Editing a minibinder against 7-carboxy-7-deazaguanine synthase

The target was 7-carboxy-7-deazaguanine synthase (QueE) from Hyperthermus butylicus. Its binding site consisted mostly of loops and helices, with hydrophobic side chains lying among charged ones.

Target sequence: MSRSARRKTSALNTVLRVVEVFASIQGEGPFTGTYSVFVRLAGCNLRCPFCDTRYAWSLEAGKPLGVEELVEEIARYEPSLVVITGGEPLLQRHPLNSLVEGLESLGLRVQLETNGILPAPARDEQLWRVYHVVSPKDVPVRVPGAKLHPSWVDYARATGRAWFKFLVANEQHVREVAEYVAKLGIPRSRVYIMPLTPEKLDMKELLELHSRIASLAVKWRLNFSPRLHLLVQLP

Starting sequence of the 84-residue helical minibinder: SPEDVIREIDETLAKVWELTAKALEAARRGNLEEAARYLREALELMRKAAELARRIGHEELEREIRWYIELIERLIEIIREQRE

Folding the sequences together gives this model.
């Protein structure tokens, strides 16, 4: 086991502000159903009205953890996938690249979740080689300042390692998403629509909403994402 | 008009995130003073956006911008702590 490359990183560049680390199932997007470890990073550059992780918005919500220590903690779970989420993980871009390097050195598969406001990875970044699920927040409900950086479409085309996921409540929302992705040149095979779940749904209502949005996905020839963790009552 | 002011705020927020991206890249390259300079410029733009939101009485947007100000201030502090 080589530790020499990690020791060359500055102390601050090897520290991430982390809200929580936990094992669960990836409930959304292309890796739905995968046994995963979630790493929630502190800080976000949006204040979405639909956010269900508001506790991660402040950088102060995170505890500083060394990247090497975090890699060891993650590895003990023996995950099939490491999901890096937040807030917005790309606010901690440099130490995040160090984390990805450590995880990849152990053969661990990594997926990033991002709102796509900050640019896609450059070719010389460790993040270039991982999977990305990009959730633009300028459609169907526009959040101020939430403009998708155009580099994400170029990155998806160049690498095949990015998908785009949209919360929708009804067919008008799906129409808006379809128009948006067509305008940006995002192929349908890279697009997921997912139910926008209100806070107070019972299980019957949750299943009915999933059925409605799944039917719309078929009608509009888009991929469907469940919120599987809600259906099976996992974090 | 209020719609014109809201459009100006939105454009300003987009510029703030461009500056933040430049700061994060500079920090990745080890150029911590350059990173701090980009973030201070972003902070100045964000303060102008907050004043615009206040002028048109848009309380929700002003609160969001104040939250973003705190975020950028904390990022500047993190950069300064790295310089030791």
């Amino acid at each position: 086991m080589s530790r020499s490359a990690r020791r060359k990183t500055s102390a601050l560049n090897t520290v991430l502000r982390v809200v929580e680390v936990f094992a669960s199932i990836q409930g959304e997007g292309p890796f739905t159903g995968t046994y995963s470890v979630f790493v929630r990073l502190a800080g976000c550059n949006l204040r979405c009205p639909f956010c269900d992780t508001r506790y991660a918005w402040s950088l102060e919500a995170g505890k500083p953890l060394g990247v090497e220590e975090l890699v060891e903690e993650i590895a003990r779970y023996e995950p099939s996938l490491v999901v890096i989420t937040g807030g917005e993980p790309l606010l901690q871009r440099h130490p995040l690249n160090s984390l990805v390097e450590g995880l990849e050195s152990l053969g661990l598969r990594v997926q990033l979740e991002t709102n796509g406001i900050l640019p896609a990875p450059a070719r010389d970044e460790q993040l270039w080689r991982v999977y990305h699920v990009v959730s633009p927040k300028d459609v169907p409900v526009r959040v101020p300042g939430a403009k998708l950086h155009p580099s994400w479409v170029d990155y998806a085309r160049a690498t095949g390692r990015a998908w785009f996921k949209f919360l929708v409540a009804n067919e008008q929302h799906v129409r808006e998403v379809a128009e948006y992705v067509a305008k940006l040149g995002i192929p349908r095979s890279r697009v997921y629509i997912m139910p926008l779940t209100p806070e107070k749904l019972d299980m019957k209502e949750l299943l009915e909403l999933h059925s409605r949005i799944a039917s719309l996905a078929v009608k509009w020839r888009l991929n469907f994402s469940p919120r599987l963790h809600l259906l099976v009552q996992l974090p | 008009s209020p719609e014109d002011v809201i459009r100006e705020i939105d454009e300003t927020l987009a510029k703030v995130w461009e500056l933040t991206a430049k700061a994060l890249e500079a920090a990745r390259r080890g150029n911590l003073e350059e990173a701090a300079r980009y973030l201070r410029e972003a902070l100045e733009l964000m303060r102008k956006a907050a004043e615009l939101a206040r002028r048109i009485g848009h309380e929700e947007l002003e609160r969001e911008i104040r939250w973003y100000i705190e975020l950028i201030e904390r990022l500047i502090e993190i950069i300064r702590e790295q310089r030791e």

All structures and outcomes described here were computed rather than measured, so every effect on binding is a prediction.

The starting binder met the target with helices 1 and 3. Along helix 1, Asp10 and Leu13 engaged the target's Pro144–Gly145 loop, Trp17 lay against target Asn45 and Ile117, and Arg28 formed a salt bridge with target Asp124. Along helix 3, Glu64, Trp67 and Tyr68 faced the target's Cys44–Arg47 loop, while Leu71, Arg74 and Leu75 gathered around target Leu59. Each variant was made by editing the running best binder, initially this design, and was compared with it.

Variant 1. The combination of Leu13Met and Trp67Glu was expected to improve binding. In helix 1, Leu13 had rested against target Pro144 and Gly145, whereas methionine only grazed Gly145. In helix 3, Trp67 had contacted target Cys44 and Trp57, while glutamate lay against target Arg47 and formed a salt bridge with it. Pairing a carboxylate with this positive side chain plausibly outweighed the lost packing, although the edits were not tested separately. Both were carried forward.

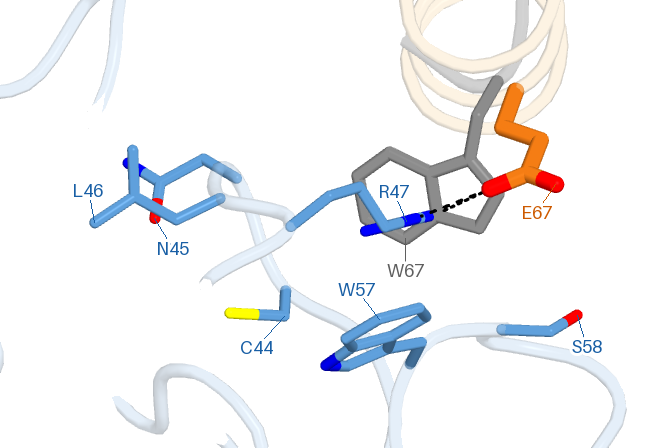
Trp67Glu is shown near target Cys44, Arg47 and Trp57, with the old side chain in gray, the new one in orange and target residues in blue. Dashes in these pictures mark polar contacts in a single prediction; a bond that most other predictions lack is treated as absent in the text.

Variant 2. Predicted affinity following Met13Leu and Trp17Phe turned out far lower. The restored Leu13 regained contact with target Pro144. Phe17, in helix 1, kept tryptophan's contacts with target Asn45 and Ile117 and also reached Leu46 and Gly145, but binder Glu67 lost its packing against target Arg47. The larger indole ring may have filled the space between these loops better, though the contacts alone did not explain so large a loss. Neither edit was kept.

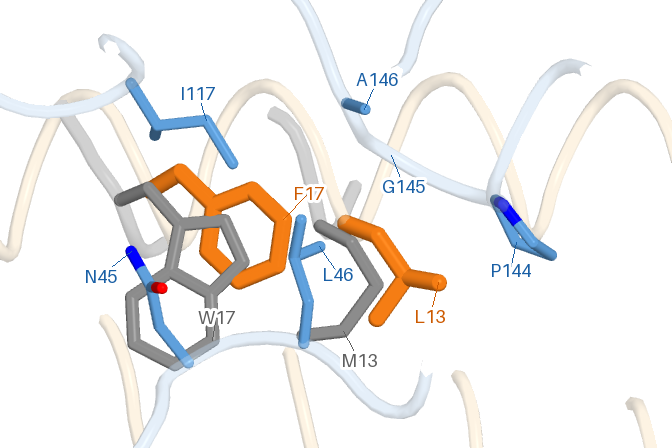
Trp17Phe and Met13Leu are shown with target Asn45, Leu46, Ile117, Pro144 and Gly145.

Variant 3. Met13Leu with Glu64Met left the design an about equally good binder in the prediction. Leu13 again rested on target Pro144 and Gly145. In helix 3, Met64 preserved glutamate's contact with target Arg47 and extended to Pro144. Elsewhere, binder Ile78 gained contact with target Arg17, and binder Leu24 lost contact with target Leu118. Added nonpolar contact may have been offset by the removal of a negative charge beside the arginine. Variant 1 remained the running best.

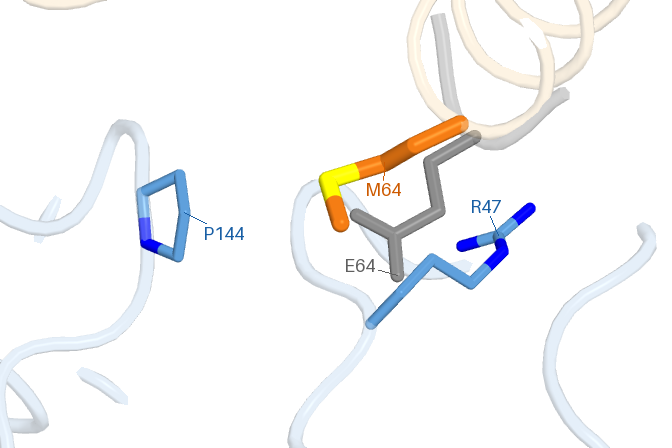
Glu64Met is shown with target Arg47 and Pro144.

Variant 4. Modelled binding to the target, given Met13Leu and Ala21Ser, rose slightly. Leucine replaced methionine's glancing contact with packing against target Pro144 and Gly145. Further along helix 1, Ser21 sat against target Pro119 just as alanine had, and binder Trp17 gained a hydrogen bond to the backbone of target Asn45. Helix 1 may have settled a little better on the loops, but the gain could not be assigned to either edit. This variant became the running best.

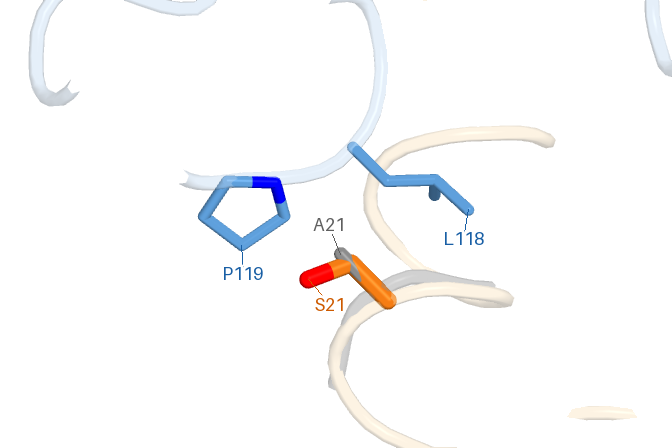
Ala21Ser is shown with target Leu118 and Pro119.

Variant 5. Against the target, the variant with Ser21Ala and Gln82Leu was predicted to perform far worse than the running best. Binder position 21 stayed in contact with target Pro119. Near the end of helix 3, Gln82 had only brushed target Asn13, whereas leucine settled against target Leu12. Contact between leucines is ordinarily favorable, so the contacts did not account for the result. Both edits were discarded.

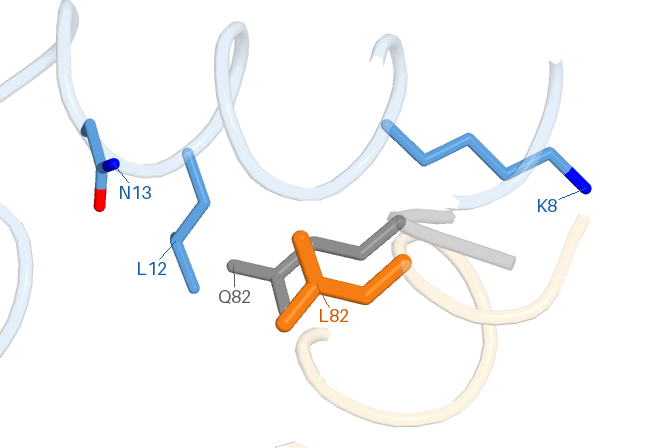
Gln82Leu is shown with target Lys8, Leu12 and Asn13.

Variant 6. Together, Ser21Ala, Ala36Glu and Leu39Gln were expected to improve binding slightly. Alanine retained the contact with target Pro119, suggesting that either small side chain could fit there. Binder positions 36 and 39, in helix 2, had no lasting contact with the target before or after. Their greater polarity may have affected the binder itself, but the interface offered no direct explanation. All three edits entered the running best.

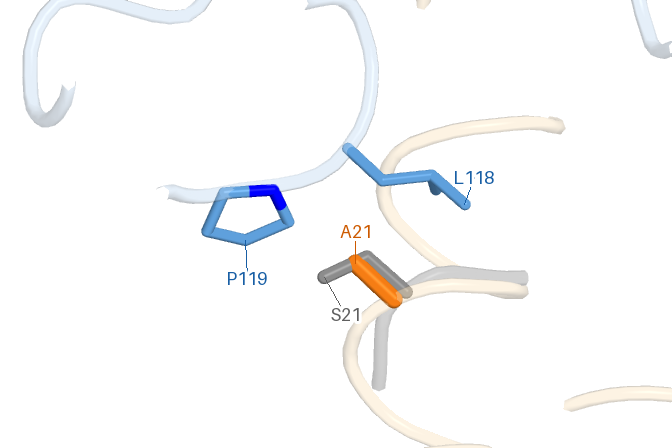
Ser21Ala is shown with target Leu118 and Pro119.

Variant 7. Computed affinity following Glu36Ala, Gln39Leu and Leu75Tyr turned out lower. The helix 2 reversions made no steady contact with the target. In helix 3, Leu75 had lightly touched target Leu59 and Leu91, while tyrosine formed a hydrogen bond to the backbone of Leu91. A bulky ring with a polar tip may have suited this leucine patch poorly despite that bond, although the reversions could have contributed. Variant 6 remained the running best.

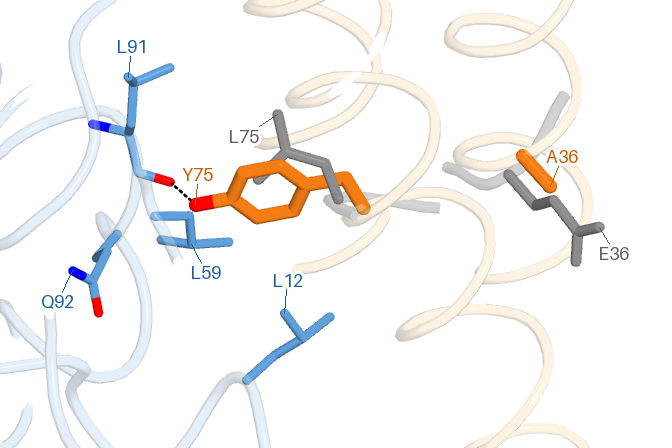
Leu75Tyr and Glu36Ala are shown with target Leu12, Leu59, Leu91 and Gln92.

Variant 8. Ala14Ser, Glu36Ala and Gln39Leu left the binder with about the same predicted strength. In helix 1, Ala14 had grazed target Lys147, and serine added only a faint contact with target Gly145. Binder Arg28 gained a salt bridge with target Glu125, while the helix 2 positions stayed out of the interface. Position 14 appeared peripheral enough to accept a hydroxyl group, though small opposing effects could have cancelled. The edits were not retained.

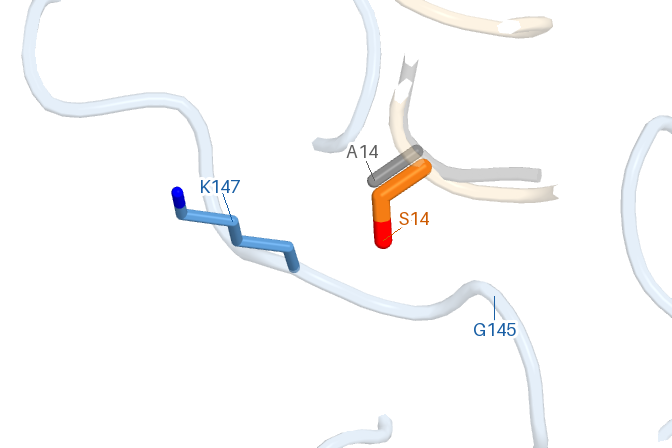
Ala14Ser is shown with target Gly145 and Lys147.

Variant 9. Predicted binding, given Glu36Ala, Gln39Leu and Arg74Glu, dropped slightly. Arg74, in helix 3, had lain against target Leu59 and formed a salt bridge with Glu60, while sitting near the target's like-charged Arg17. Glutamate contacted Leu59 and Glu60, but replaced the salt bridge with a pairing of negative charges. The reversal thus seemed to exchange one repulsion for another while giving up an attraction. The helix 2 reversions, again without target contacts, may also have mattered. The running best was unchanged.

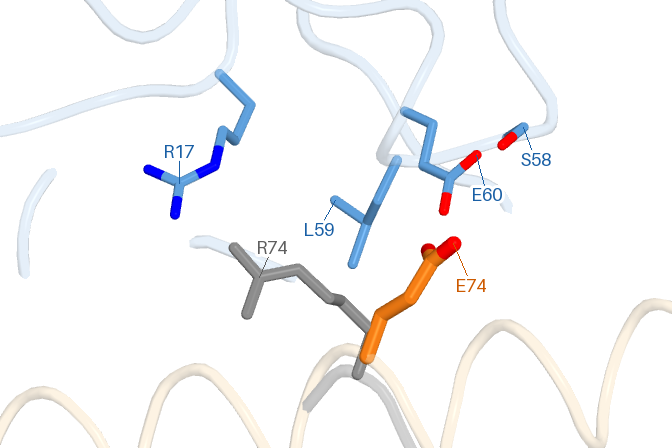
Arg74Glu is shown with target Arg17, Leu59 and Glu60.

Variant 10. The variant with Thr20Val, Ala27Glu and Glu77Arg was computed to perform slightly better against the target than the running best. In helix 1, Val20 touched target Leu91 and Leu118 as lightly as threonine had, and Glu27 just reached target His94, which alanine had not. Position 77, in helix 3, made no steady contact with either side chain. Binder Arg28 gained a salt bridge with target Glu125. Replacing a hydroxyl with a methyl group beside leucines may have helped, but no edit was isolated. All three were carried forward.

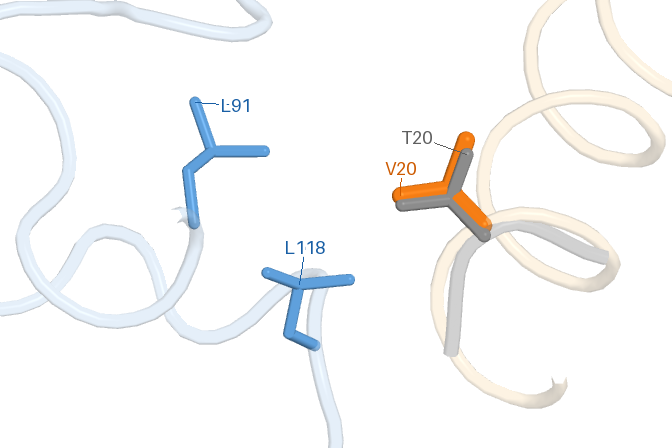
Thr20Val is shown with target Leu91 and Leu118.

Variant 11. Glu64Gln with Arg77Glu was expected to leave binding about as it was. Gln64 lay against target Arg47 as glutamate had, and position 77 remained out of contact. Binder Glu27, Leu61 and Gln82 gained contacts with target Asn13, Pro144 and Leu12, respectively, and binder Arg74 was no longer close to target Arg17. However, binder Asp10 lost a salt bridge with target Arg142, and binder Trp17 lost its backbone hydrogen bond to target Asn45. Taken with variant 3, this suggested that position 64 did not require a charge. Neither edit was kept.

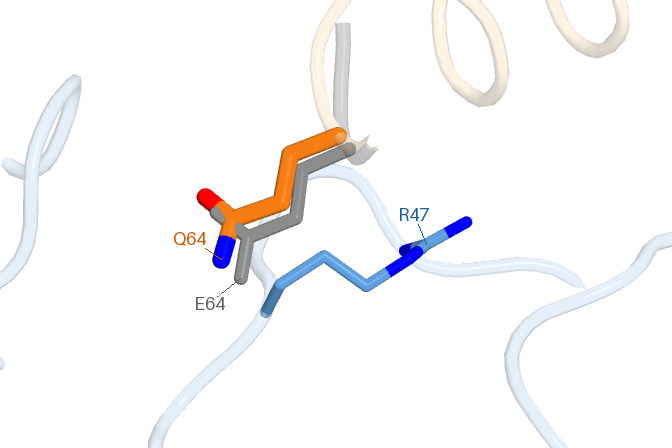
Glu64Gln is shown with target Arg47.

Variant 12. Modelled affinity following Glu25Ala and Arg77Glu turned out essentially unchanged. Neither position 25, in helix 1, nor position 77 held a steady target contact before or after. Binder Arg28, Leu61 and Gln82 gained contacts with target His94, Pro144 and Asn13, respectively, while the hydrogen bond from binder Trp17 to target Asn45 disappeared. Charge at the edited positions appeared to matter little. Variant 10 remained the running best.

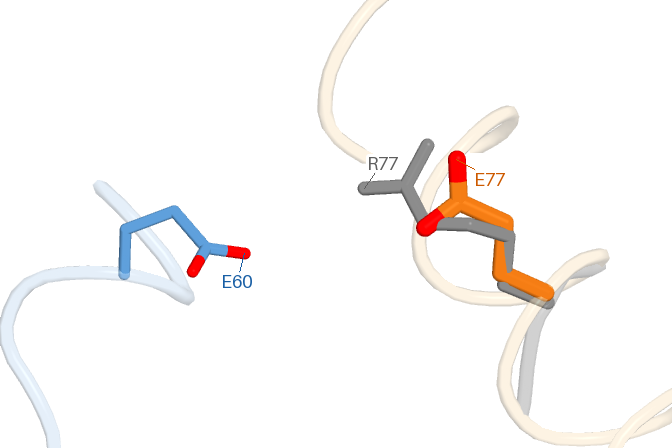
Arg77Glu is shown with target Glu60.

Variant 13. Arg77Glu and Ile78Leu left the design, by prediction, about as good a binder as before. In helix 3, Ile78 had skimmed target Leu59, and leucine skimmed both Leu59 and Arg17. Position 77 still had no partner, and binder Leu61 gained contact with target Pro144. Exchanging similar hydrophobic side chains at the rim presumably changed too little to matter. The edits were not carried forward.

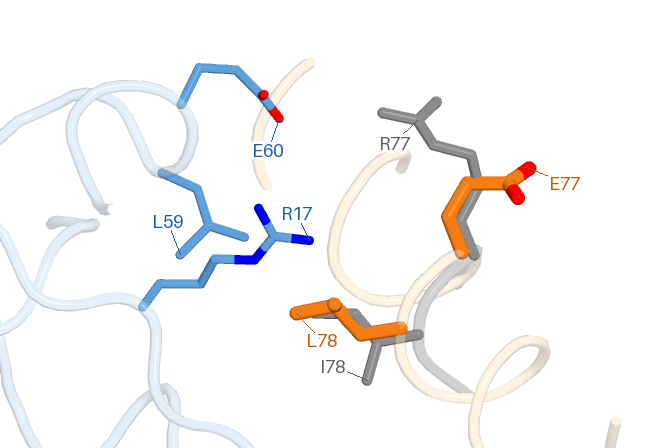
Ile78Leu and Arg77Glu are shown with target Arg17, Leu59 and Glu60.

Variant 14. Computed binding, given Arg77Glu and Gln82Asp, stayed roughly level. Gln82 had made a marginal contact with target His94, whereas aspartate rested against target Leu12, and position 77 stayed unengaged. Binder Leu32, Leu61 and Arg74 gained packing against target Leu12, Pro144 and Glu60, respectively, and Arg74 was no longer near target Arg17. Binder Trp17 lost its hydrogen bond to target Asn45, and binder Arg28 its salt bridge with target Glu125. These scattered changes may have balanced. The running best was retained.

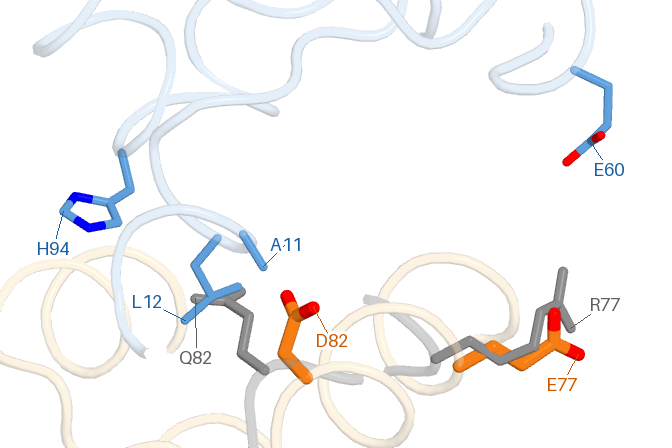
Gln82Asp and Arg77Glu are shown with target Ala11, Leu12, Glu60 and His94.

Variant 15. Against the target, the variant with Tyr68Trp and Leu71Tyr was predicted to perform far worse than the running best. In helix 3, Tyr68 had lain along target Asn45, Leu46 and Arg47, with a hydrogen bond to the Arg47 backbone. Tryptophan instead contacted target Gly43, Cys44, Leu59 and Leu91. Leu71 had spanned target Leu59 and Leu91, while tyrosine kept only Leu91 and hydrogen-bonded to its backbone. The whole binder shifted. Its Trp17, Val20 and Leu24 gained packing against target Leu91, Leu118 and Pro119, but its Asp10 lost target Arg142 and Gly145, and its Leu13 lost target Pro144. The larger side chains together probably could not fit the earlier arrangement. Neither was kept.

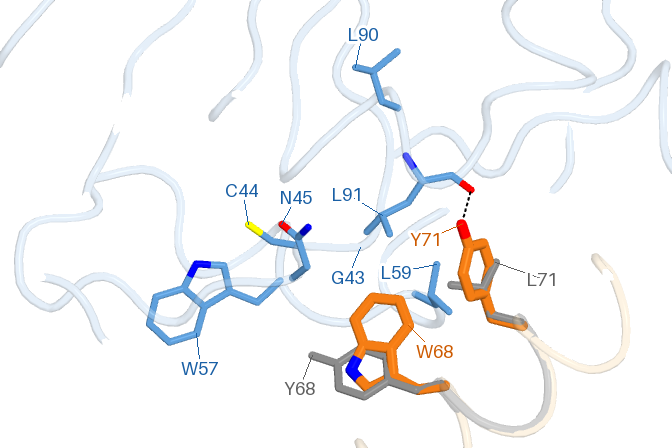
Tyr68Trp and Leu71Tyr are shown with target Gly43, Cys44, Asn45, Leu59 and Leu91, with the old binder superimposed on the new pose.

The best design overall was variant 10, which carried Thr20Val, Ala27Glu, Ala36Glu, Leu39Gln, Trp67Glu and Glu77Arg. It was predicted to bind far better than the starting design, and its interface was modelled with confidence.

Final sequence: SPEDVIREIDETLAKVWELVAKALEAERRGNLEEAERYQREALELMRKAAELARRIGHEELEREIREYIELIERLIRIIREQRE

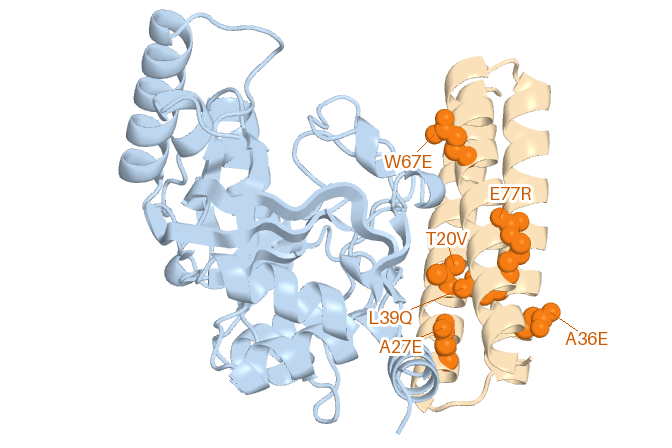
The final complex is shown with the target in pale blue, the binder in pale orange and the side chains that differ from the start as orange spheres.

On binder helix 1, the predictions favored Asp10 beside target Arg142 and Gly145, Leu13 against target Pro144, and tryptophan at position 17 against target Asn45 and Ile117. A small residue at position 21 met target Pro119, Leu24 covered target Leu91 and Leu118, and Arg28 paired with target Asp124 and Glu125. Positions 10, 24 and 28 were never edited, so their roles were inferred from contacts alone.

On binder helix 3, the predictions favored glutamate at position 67 opposite target Arg47, tyrosine at 68 along the same loop, leucine at 71 against target Leu59 and Leu91, and, more weakly, arginine at 74 opposite target Glu60. Binder positions 64 and 78 appeared tolerant. The disfavored variants, each with several edits, contained phenylalanine at 17, larger aromatic residues at 68, 71 or 75, glutamate at 74, or leucine at 82. Overall, the predictions favored complementary charges around a closely fitted hydrophobic center, without added bulk against the target's leucine patch.